# Mutations in an antibody Fv against a Thermococcus Lrp/AsnC protein

The target is a predicted transcription regulator of the Lrp/AsnC family from Thermococcus.

Target sequence, possibly a single domain: MEAFLLLVTDARNDDCVLERVLGLPQVFEVHRLYGYYDILARVSVEDPEELSEIQRELLNTGRVLLIETLICAEGAS

Starting Fv, numbered sequentially along each chain: VH: QVQLQESGPGLVKPSQTLSLTCSFSGFSLSDITYGVGWIRQPSGKGLEWLAYIRGSGSTYYNPSLKSRLTISKDTSKNQVSLKITSVTAADTAVYFCARMEQKIFDYWGQGTLVTVSS VL: DIQMTQSTSSLSASVGDRVTITCRASQRVGKNLAWYQQKPGKAVKLLIYYTDRLQSGVPSRFSGSGSGTDYTLTISSLQQEDFATYFCQQGLTLTVTFGQGTKLEIK

Computed backbone of the complex, before any changes:
Amino acid sequence: MEAFLLLVTDARNDDCVLERVLGLPQVFEVHRLYGYYDILARVSVEDPEELSEIQRELLNTGRVLLIETLICAEGAS
Amino acid sequence: QVQLQESGPGLVKPSQTLSLTCSFSGFSLSDITYGVGWIRQPSGKGLEWLAYIRGSGSTYYNPSLKSRLTISKDTSKNQVSLKITSVTAADTAVYFCARMEQKIFDYWGQGTLVTVSS
Amino acid sequence: DIQMTQSTSSLSASVGDRVTITCRASQRVGKNLAWYQQKPGKAVKLLIYYTDRLQSGVPSRFSGSGSGTDYTLTISSLQQEDFATYFCQQGLTLTVTFGQGTKLEIK
Repeated sequence: MEAFLLLVTDARNDDCVLERVLGLPQVFEVHRLYGYYDILARVSVEDPEELSEIQRELLNTGRVLLIETLICAEGAS
Repeated sequence: QVQLQESGPGLVKPSQTLSLTCSFSGFSLSDITYGVGWIRQPSGKGLEWLAYIRGSGSTYYNPSLKSRLTISKDTSKNQVSLKITSVTAADTAVYFCARMEQKIFDYWGQGTLVTVSS
Repeated sequence: DIQMTQSTSSLSASVGDRVTITCRASQRVGKNLAWYQQKPGKAVKLLIYYTDRLQSGVPSRFSGSGSGTDYTLTISSLQQEDFATYFCQQGLTLTVTFGQGTKLEIK
């Protein structure tokens, strides 16, 4: 299952968060954004629990204020 | 146009430090999503990743060689350097630098041969 | 440490053949798999990234796929310019590992 993660980081251009996202095995594409969101990440996961683990890990950095998750499948809300 | 070019000494004596420079154009390490990495290839053998450095300044090394490697950058000059200490004949190879975008090496230099010989 | 194994070191084929080159990862690498082409005296060229995405300027006869820990590069109709050595690469973590390479030769 694939999803998009939109991250709002505590500091604009947060290199620590970006490198942490790049280091995640489930992440295969990352972009820095301008606007309300700071980082876009595409993830490939086997199940929703794996996705929840990624979200917890990123929030636990203390540098991620918000994660919006967009699932690439039917019923993505 | 992304271009990378390696420069190095050609010949190095055993036990010395090998210094390599990658000069590039068409991108900047001020963008932390980019990096530059070093990969080597001994004659008739496969590719061995050595190190990369990201625009943030974060450095990553092949664990088997980490104690001998130092990678650094000069963002304003569009250069990345690699030093390998205490070289032996096993370090004779063609050395490539390549741009890292995300987790892949999308553009490579043509390579420079370094021979370690007494 | 993630090992990438290309069990076939050399492979002979003719122009027009369909060719498949394989790569096995020692653990799951997901979509973090790339394929490179190397010709003597030439810069190494990225062919495929994210397992199955073609790099800009790469002919459509190249394709990639993966299932579990097994990944393939396929050339649907081999051309004279495709005789080269092919490497897979994992980028799962912050370290990088290449397969040993598969040399594709003229039959």

The structures here are computed, so read every effect on binding as a prediction rather than a measurement.

## Light L94E

Relative to the starting design, light L94E strengthens the predicted association with the target. In CDR-L3, the leucine rests against target G23, whereas the glutamate finds no lasting partner. Elsewhere, heavy Q102 gains contact with target E29 and light K31 with target S44, while heavy I32 leaves target R32 and heavy Y60 loses its hydrogen bond to target E19. The Fv may settle a little differently, but these exchanges do not clearly explain the gain. This mutant becomes the running best.

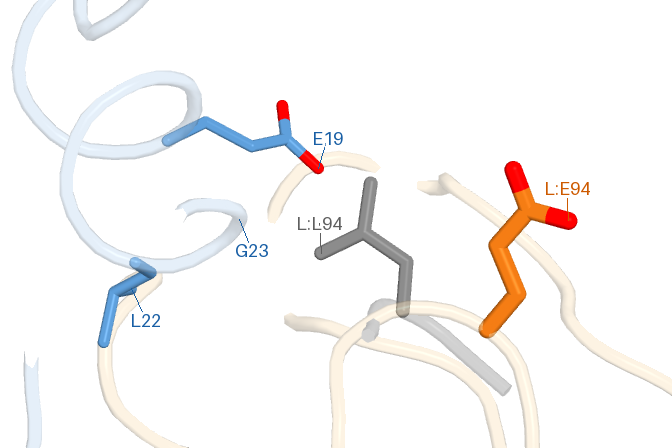
Light L94E, with the old side chain in gray, the new one in orange, and target E19, L22 and G23 in blue. These views use one predicted model apiece and draw its polar contacts as dashes; some don't hold up in repeat predictions, and the text doesn't count them.

## Heavy I32H

Predicted affinity following heavy I32H, with the running best as reference, decreases sharply. This CDR-H1 isoleucine lies against D15, L18 and E19 on a target helix. With histidine, the Fv cannot be placed reliably. A flat, polar ring is probably a poor substitute for the branched hydrocarbon that fits here, and I32 stays.

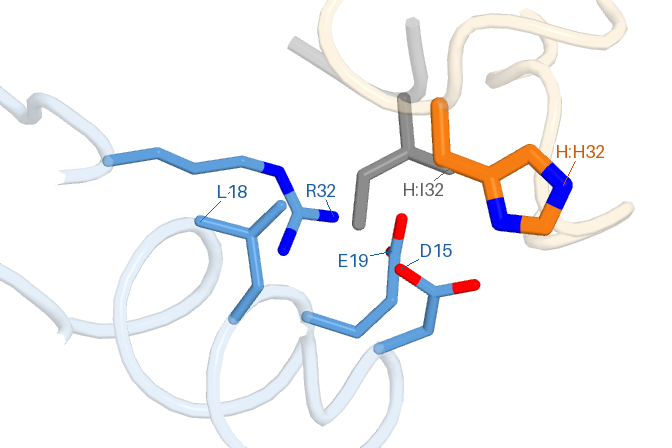
Heavy I32H beside target D15, L18, E19 and R32.

## Light K31I

The light K31I mutation severely compromises modeled affinity for the target. In CDR-L1, the lysine forms a salt bridge with target E2 and touches target F28 and S44. Isoleucine still reaches F28 and S44 but has no charge to offer E2. The salt bridge therefore appears to be the lysine's main contribution, and K31 is retained.

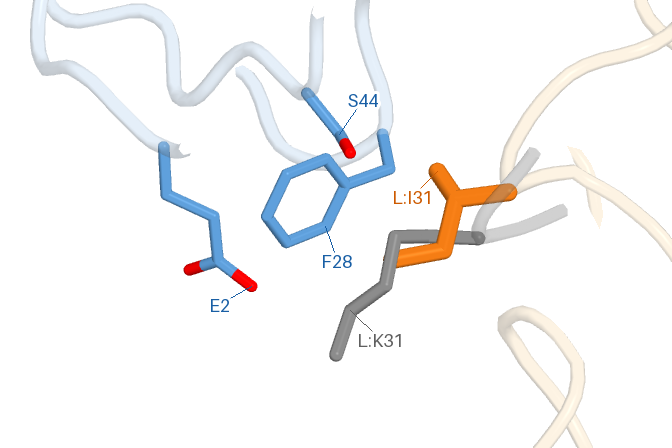
Light K31I with target E2, F28 and S44.

## Heavy S56K and light N32L

Given heavy S56K and light N32L, predicted binding drops steeply. Heavy S56, in CDR-H2, hydrogen-bonds to target E19. Light N32, in CDR-L1, bonds to the backbone of target P25 and V27 and leans on F28. The mutant has no dependable modeled arrangement. A leucine side chain cannot replace the asparagine's hydrogen bonds, but either mutation could cause the loss, and neither is kept.

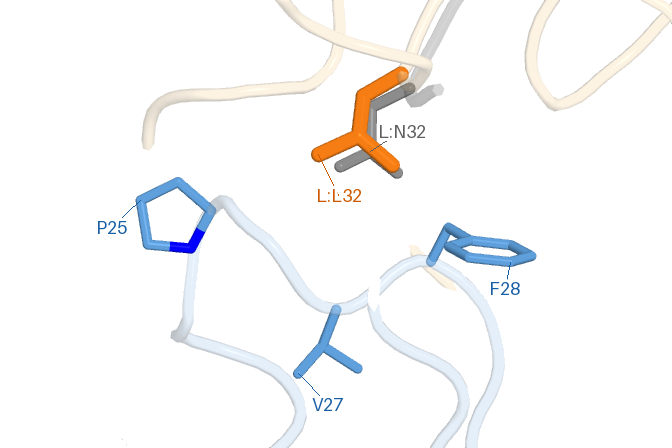
Light N32L laid onto the earlier design's pose, with target P25, V27 and F28.

## Light R53K

Relative to the running best, light R53K leaves the computed association essentially unaltered. The CDR-L2 arginine sits near the like charge of target R42, while lysine makes no persistent contact. The exchange preserves the positive charge and adds no attraction, which may explain why it matters so little. The running best keeps R53.

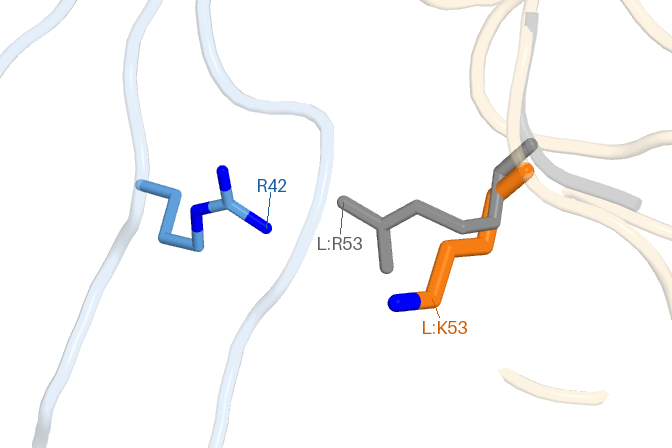
Light R53K near target R42.

## Heavy R54L

Following heavy R54L, expected affinity decreases greatly. This CDR-H2 arginine only grazes target E19 and L22, yet with leucine the position of the Fv becomes uncertain. Direct contacts do not explain so large an effect. The arginine may complement the acidic target helix at a distance or support its own loop, and it stays.

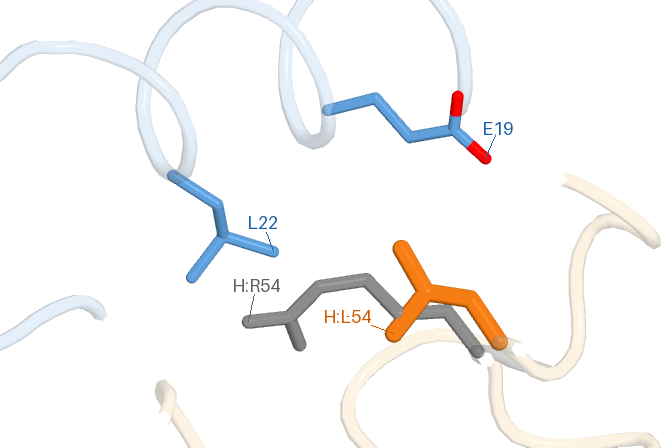
Heavy R54L with target E19 and L22.

## Heavy I32T

The heavy I32T mutation greatly compromises predicted affinity. Threonine branches as isoleucine does, but it is smaller and carries a hydroxyl, and the mutant yields no trustworthy complex. Taken with the histidine result, this suggests that the surface formed by target D15, L18 and E19 needs a closely fitting nonpolar side chain. The mutation is set aside.

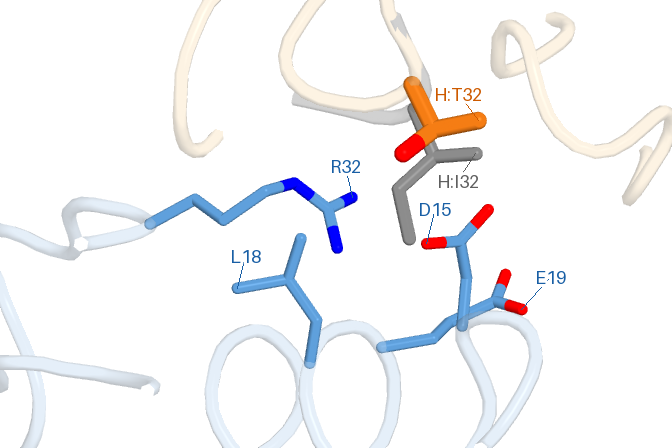
Heavy I32T overlaid on the earlier design's pose, with target D15, L18, E19 and R32.

## Heavy Y60V

With heavy Y60V, modeled binding drops far below that of the running best. The CDR-H2 tyrosine only brushes target E19 at this stage, so lost contact hardly explains why the mutant cannot be positioned with confidence. Its aromatic ring may brace neighboring binder residues in a way that the small valine cannot. Valine is not adopted.

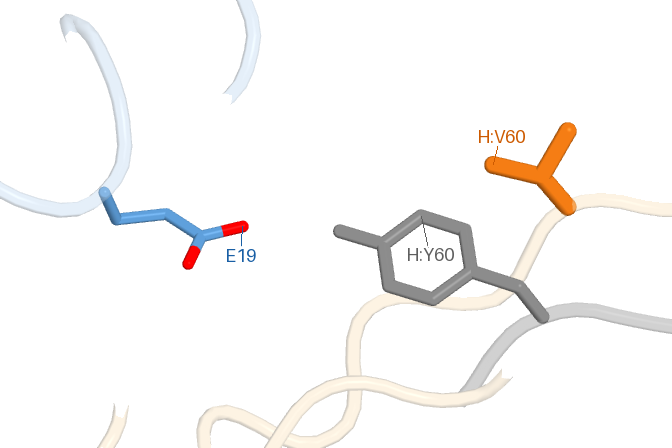
Heavy Y60V near target E19.

## Heavy S58R and heavy Q102G

Relative to the running best, heavy S58R with heavy Q102G greatly weakens the predicted association. S58, in CDR-H2, hydrogen-bonds to target E19. Q102, in CDR-H3, nestles against target L22, E29 and V30 and bonds to the V30 backbone. Glycine removes that side chain, and arginine may crowd the serine's site. The mutant has no reliable placement, the two effects cannot be separated, and both mutations are discarded.

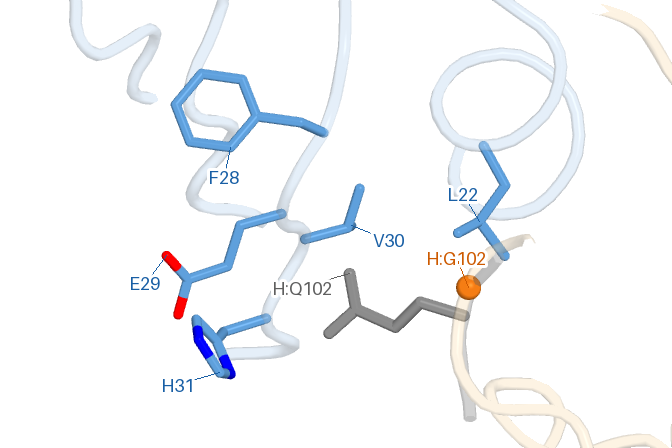
Heavy Q102G laid onto the earlier design's pose, with target L22, F28, E29, V30 and H31.

## Heavy I32L and light R28N

Computed affinity following heavy I32L and light R28N decreases sharply. Light R28, in CDR-L1, forms salt bridges with target E46 and E50, which a neutral asparagine cannot make. Leucine keeps heavy position 32 nonpolar but changes its shape against the target helix. The mutant's binding geometry is unresolved, and lost charge, altered shape or both could be responsible. Neither mutation is carried forward.

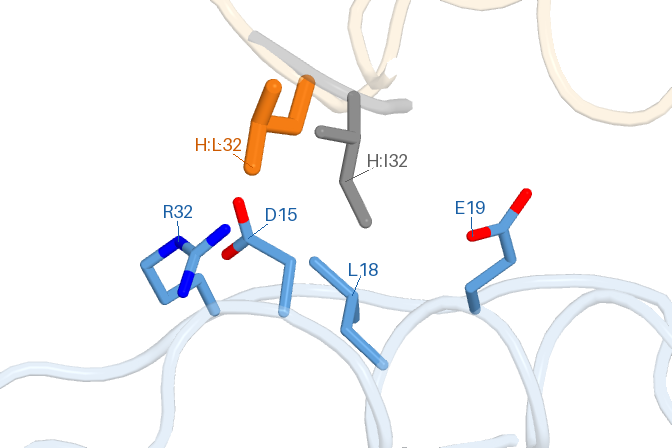
Heavy I32L overlaid on the earlier design's pose, with target D15, L18, E19 and R32.

## Light L92Y

The light L92Y mutation boosts predicted affinity for the target. Both side chains reach from CDR-L3 to target P25, but aromatic rings often stack favorably on proline, so tyrosine may make more of the same contact. Light R28 also gains a hydrogen bond to the backbone of target S44, while light N32 loses its bond to target V27 and light T93 parts from target G23. This mutant, which retains light L94E, becomes the running best.

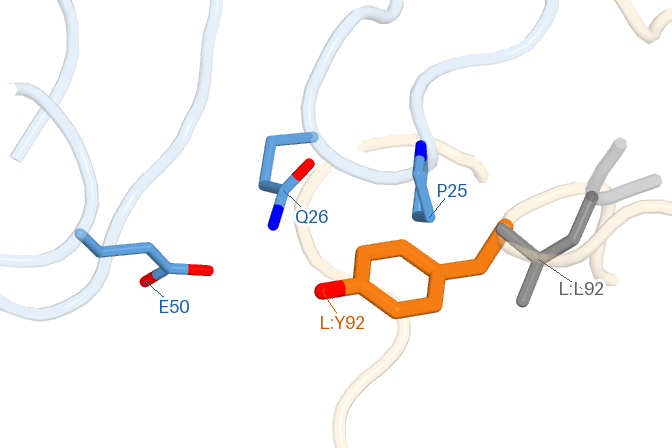
Light L92Y with target P25, Q26 and E50.

## Light N32Y and light Y50I

Given light N32Y and light Y50I, expected binding drops steeply. Both new side chains still touch target F28. However, position 32 loses its hydrogen bond to the target P25 backbone, and position 50, in CDR-L2, loses its bond to the F28 backbone and its contact with target E29. The bond from light R28 to target S44 also disappears. Nonpolar contact seems unable to replace these backbone bonds, though each mutation's share is unknown. Neither is kept.

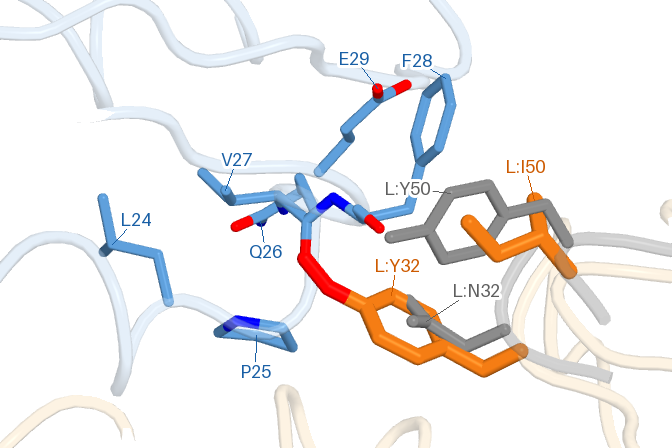
Light N32Y and Y50I along target L24 through E29.

## Heavy Q102K and light Y92L

Relative to the running best, heavy Q102K with light Y92L greatly weakens the modeled association. No convincing complex emerges. Y92L gives up the tyrosine at target P25, but it merely restores the previous running best's leucine, so Q102K probably accounts for the deeper loss. Lysine lacks the amide with which glutamine can engage the target V30 backbone. The running best stands.

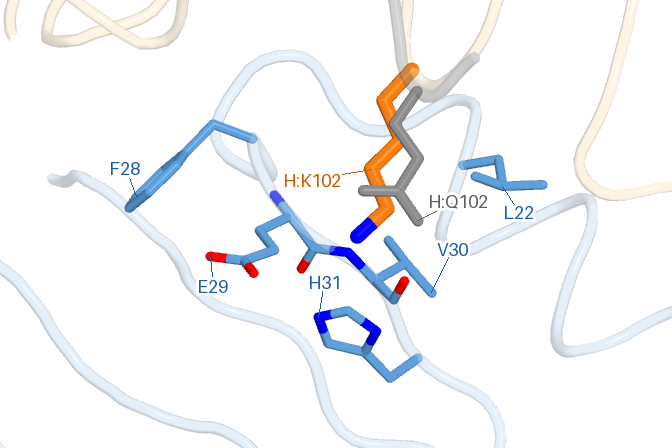
Heavy Q102K laid onto the earlier design's pose, with target L22, F28, E29, V30 and H31.

## Heavy S56L and heavy S58K

Following heavy S56L and heavy S58K, predicted affinity decreases. Both serines hydrogen-bond to target E19. In their place, L56 lies against target D15 and E19, and K58 only skims E19 despite its opposite charge. Heavy Y60 and light N32 regain bonds to target E19 and V27, respectively, while light R28 loses its bond to target S44. Short hydroxyl side chains appear to suit E19 better than this pair does, and the serines stay.

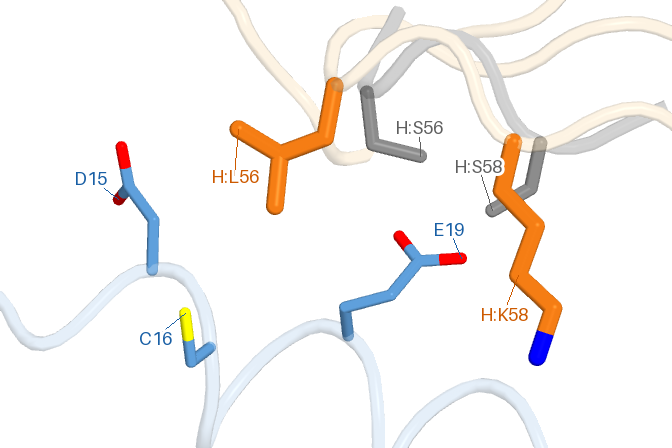
Heavy S56L and S58K with target D15, C16 and E19.

## Heavy T33L and heavy Y60F

Together, the heavy T33L and Y60F mutations boost computed affinity. In CDR-H1, T33 scarcely reaches target L18 and L22, whereas leucine settles against both. F60 gives up a marginal contact with target E19 but keeps the ring that valine lacks. Heavy K103 and light N32 gain bonds to the backbone of target L22 and V27, respectively, and light R28 loses its bond to target S44. Better nonpolar packing is a plausible cause, although neither mutation is tested alone. Both join the running best.

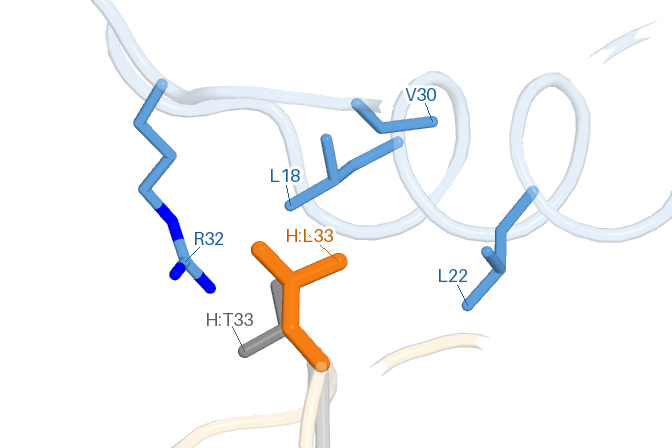
Heavy T33L with target L18, L22, V30 and R32.

## Heavy Q102L and light N32R

Given heavy Q102L and light N32R, predicted binding drops sharply. L102 spreads over target L22, F28, E29 and V30 but forfeits the hydrogen bond to the V30 backbone. Light R32 keeps the bond to target V27 while losing P25 and F28. Heavy K103, in CDR-H3, also loses its bonds to the backbone of target L22, L24 and V27. Broader packing and a new salt bridge from heavy R54 to target E19 apparently cannot compensate, and the pair is rejected.

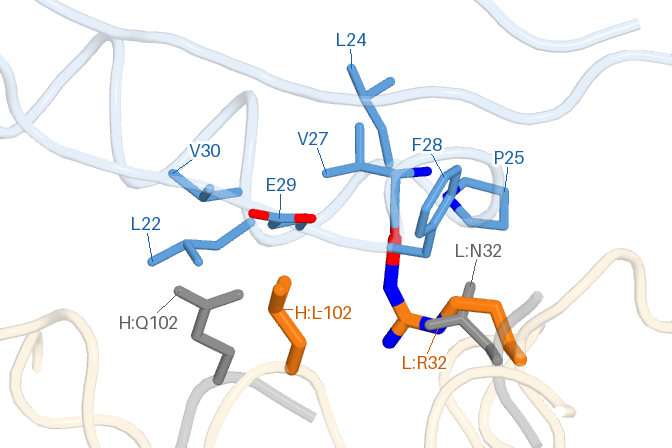
Heavy Q102L and light N32R with target L22, L24, P25 and V27 through V30.

## Light L92Y and L94E with heavy T33L and Y60F

The best design overall carries these four mutations. It is predicted to bind far better than the starting Fv, with moderate confidence in the modeled interface.

Final sequence: VH: QVQLQESGPGLVKPSQTLSLTCSFSGFSLSDILYGVGWIRQPSGKGLEWLAYIRGSGSTFYNPSLKSRLTISKDTSKNQVSLKITSVTAADTAVYFCARMEQKIFDYWGQGTLVTVSS VL: DIQMTQSTSSLSASVGDRVTITCRASQRVGKNLAWYQQKPGKAVKLLIYYTDRLQSGVPSRFSGSGSGTDYTLTISSLQQEDFATYFCQQGYTETVTFGQGTKLEIK

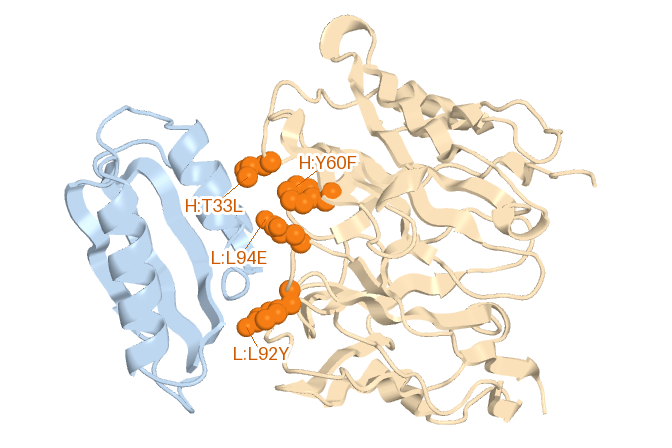
The final complex, with the target in pale blue, the binder in pale orange and the side chains that differ from the start as orange spheres.

## What this target wants from a binder

The predictions favor polar side chains that reach the target's exposed backbone from L22 to V30: heavy Q102, heavy K103 and light N32. Aromatic residues flank them, with light Y92 on target P25 and light Y50 on target F28 and E29.

Along the target helix from D15 to L22, they favor fitted aliphatic side chains, heavy I32 and L33, and small hydrogen-bond donors for target E19, heavy S56 and S58. Complementary charges complete the interface: light K31 meets target E2, light R28 meets target E46 and E50, and heavy D31 meets target R32. Despite little direct contact, the favored design also has arginine at heavy 54, an aromatic ring at heavy 60 and glutamate at light 94.

The predictions argue against polar replacements for heavy I32, against removing the charge of light K31 or heavy R54, and against trading hydrogen bonds for nonpolar bulk, although that last lesson rests on paired mutations.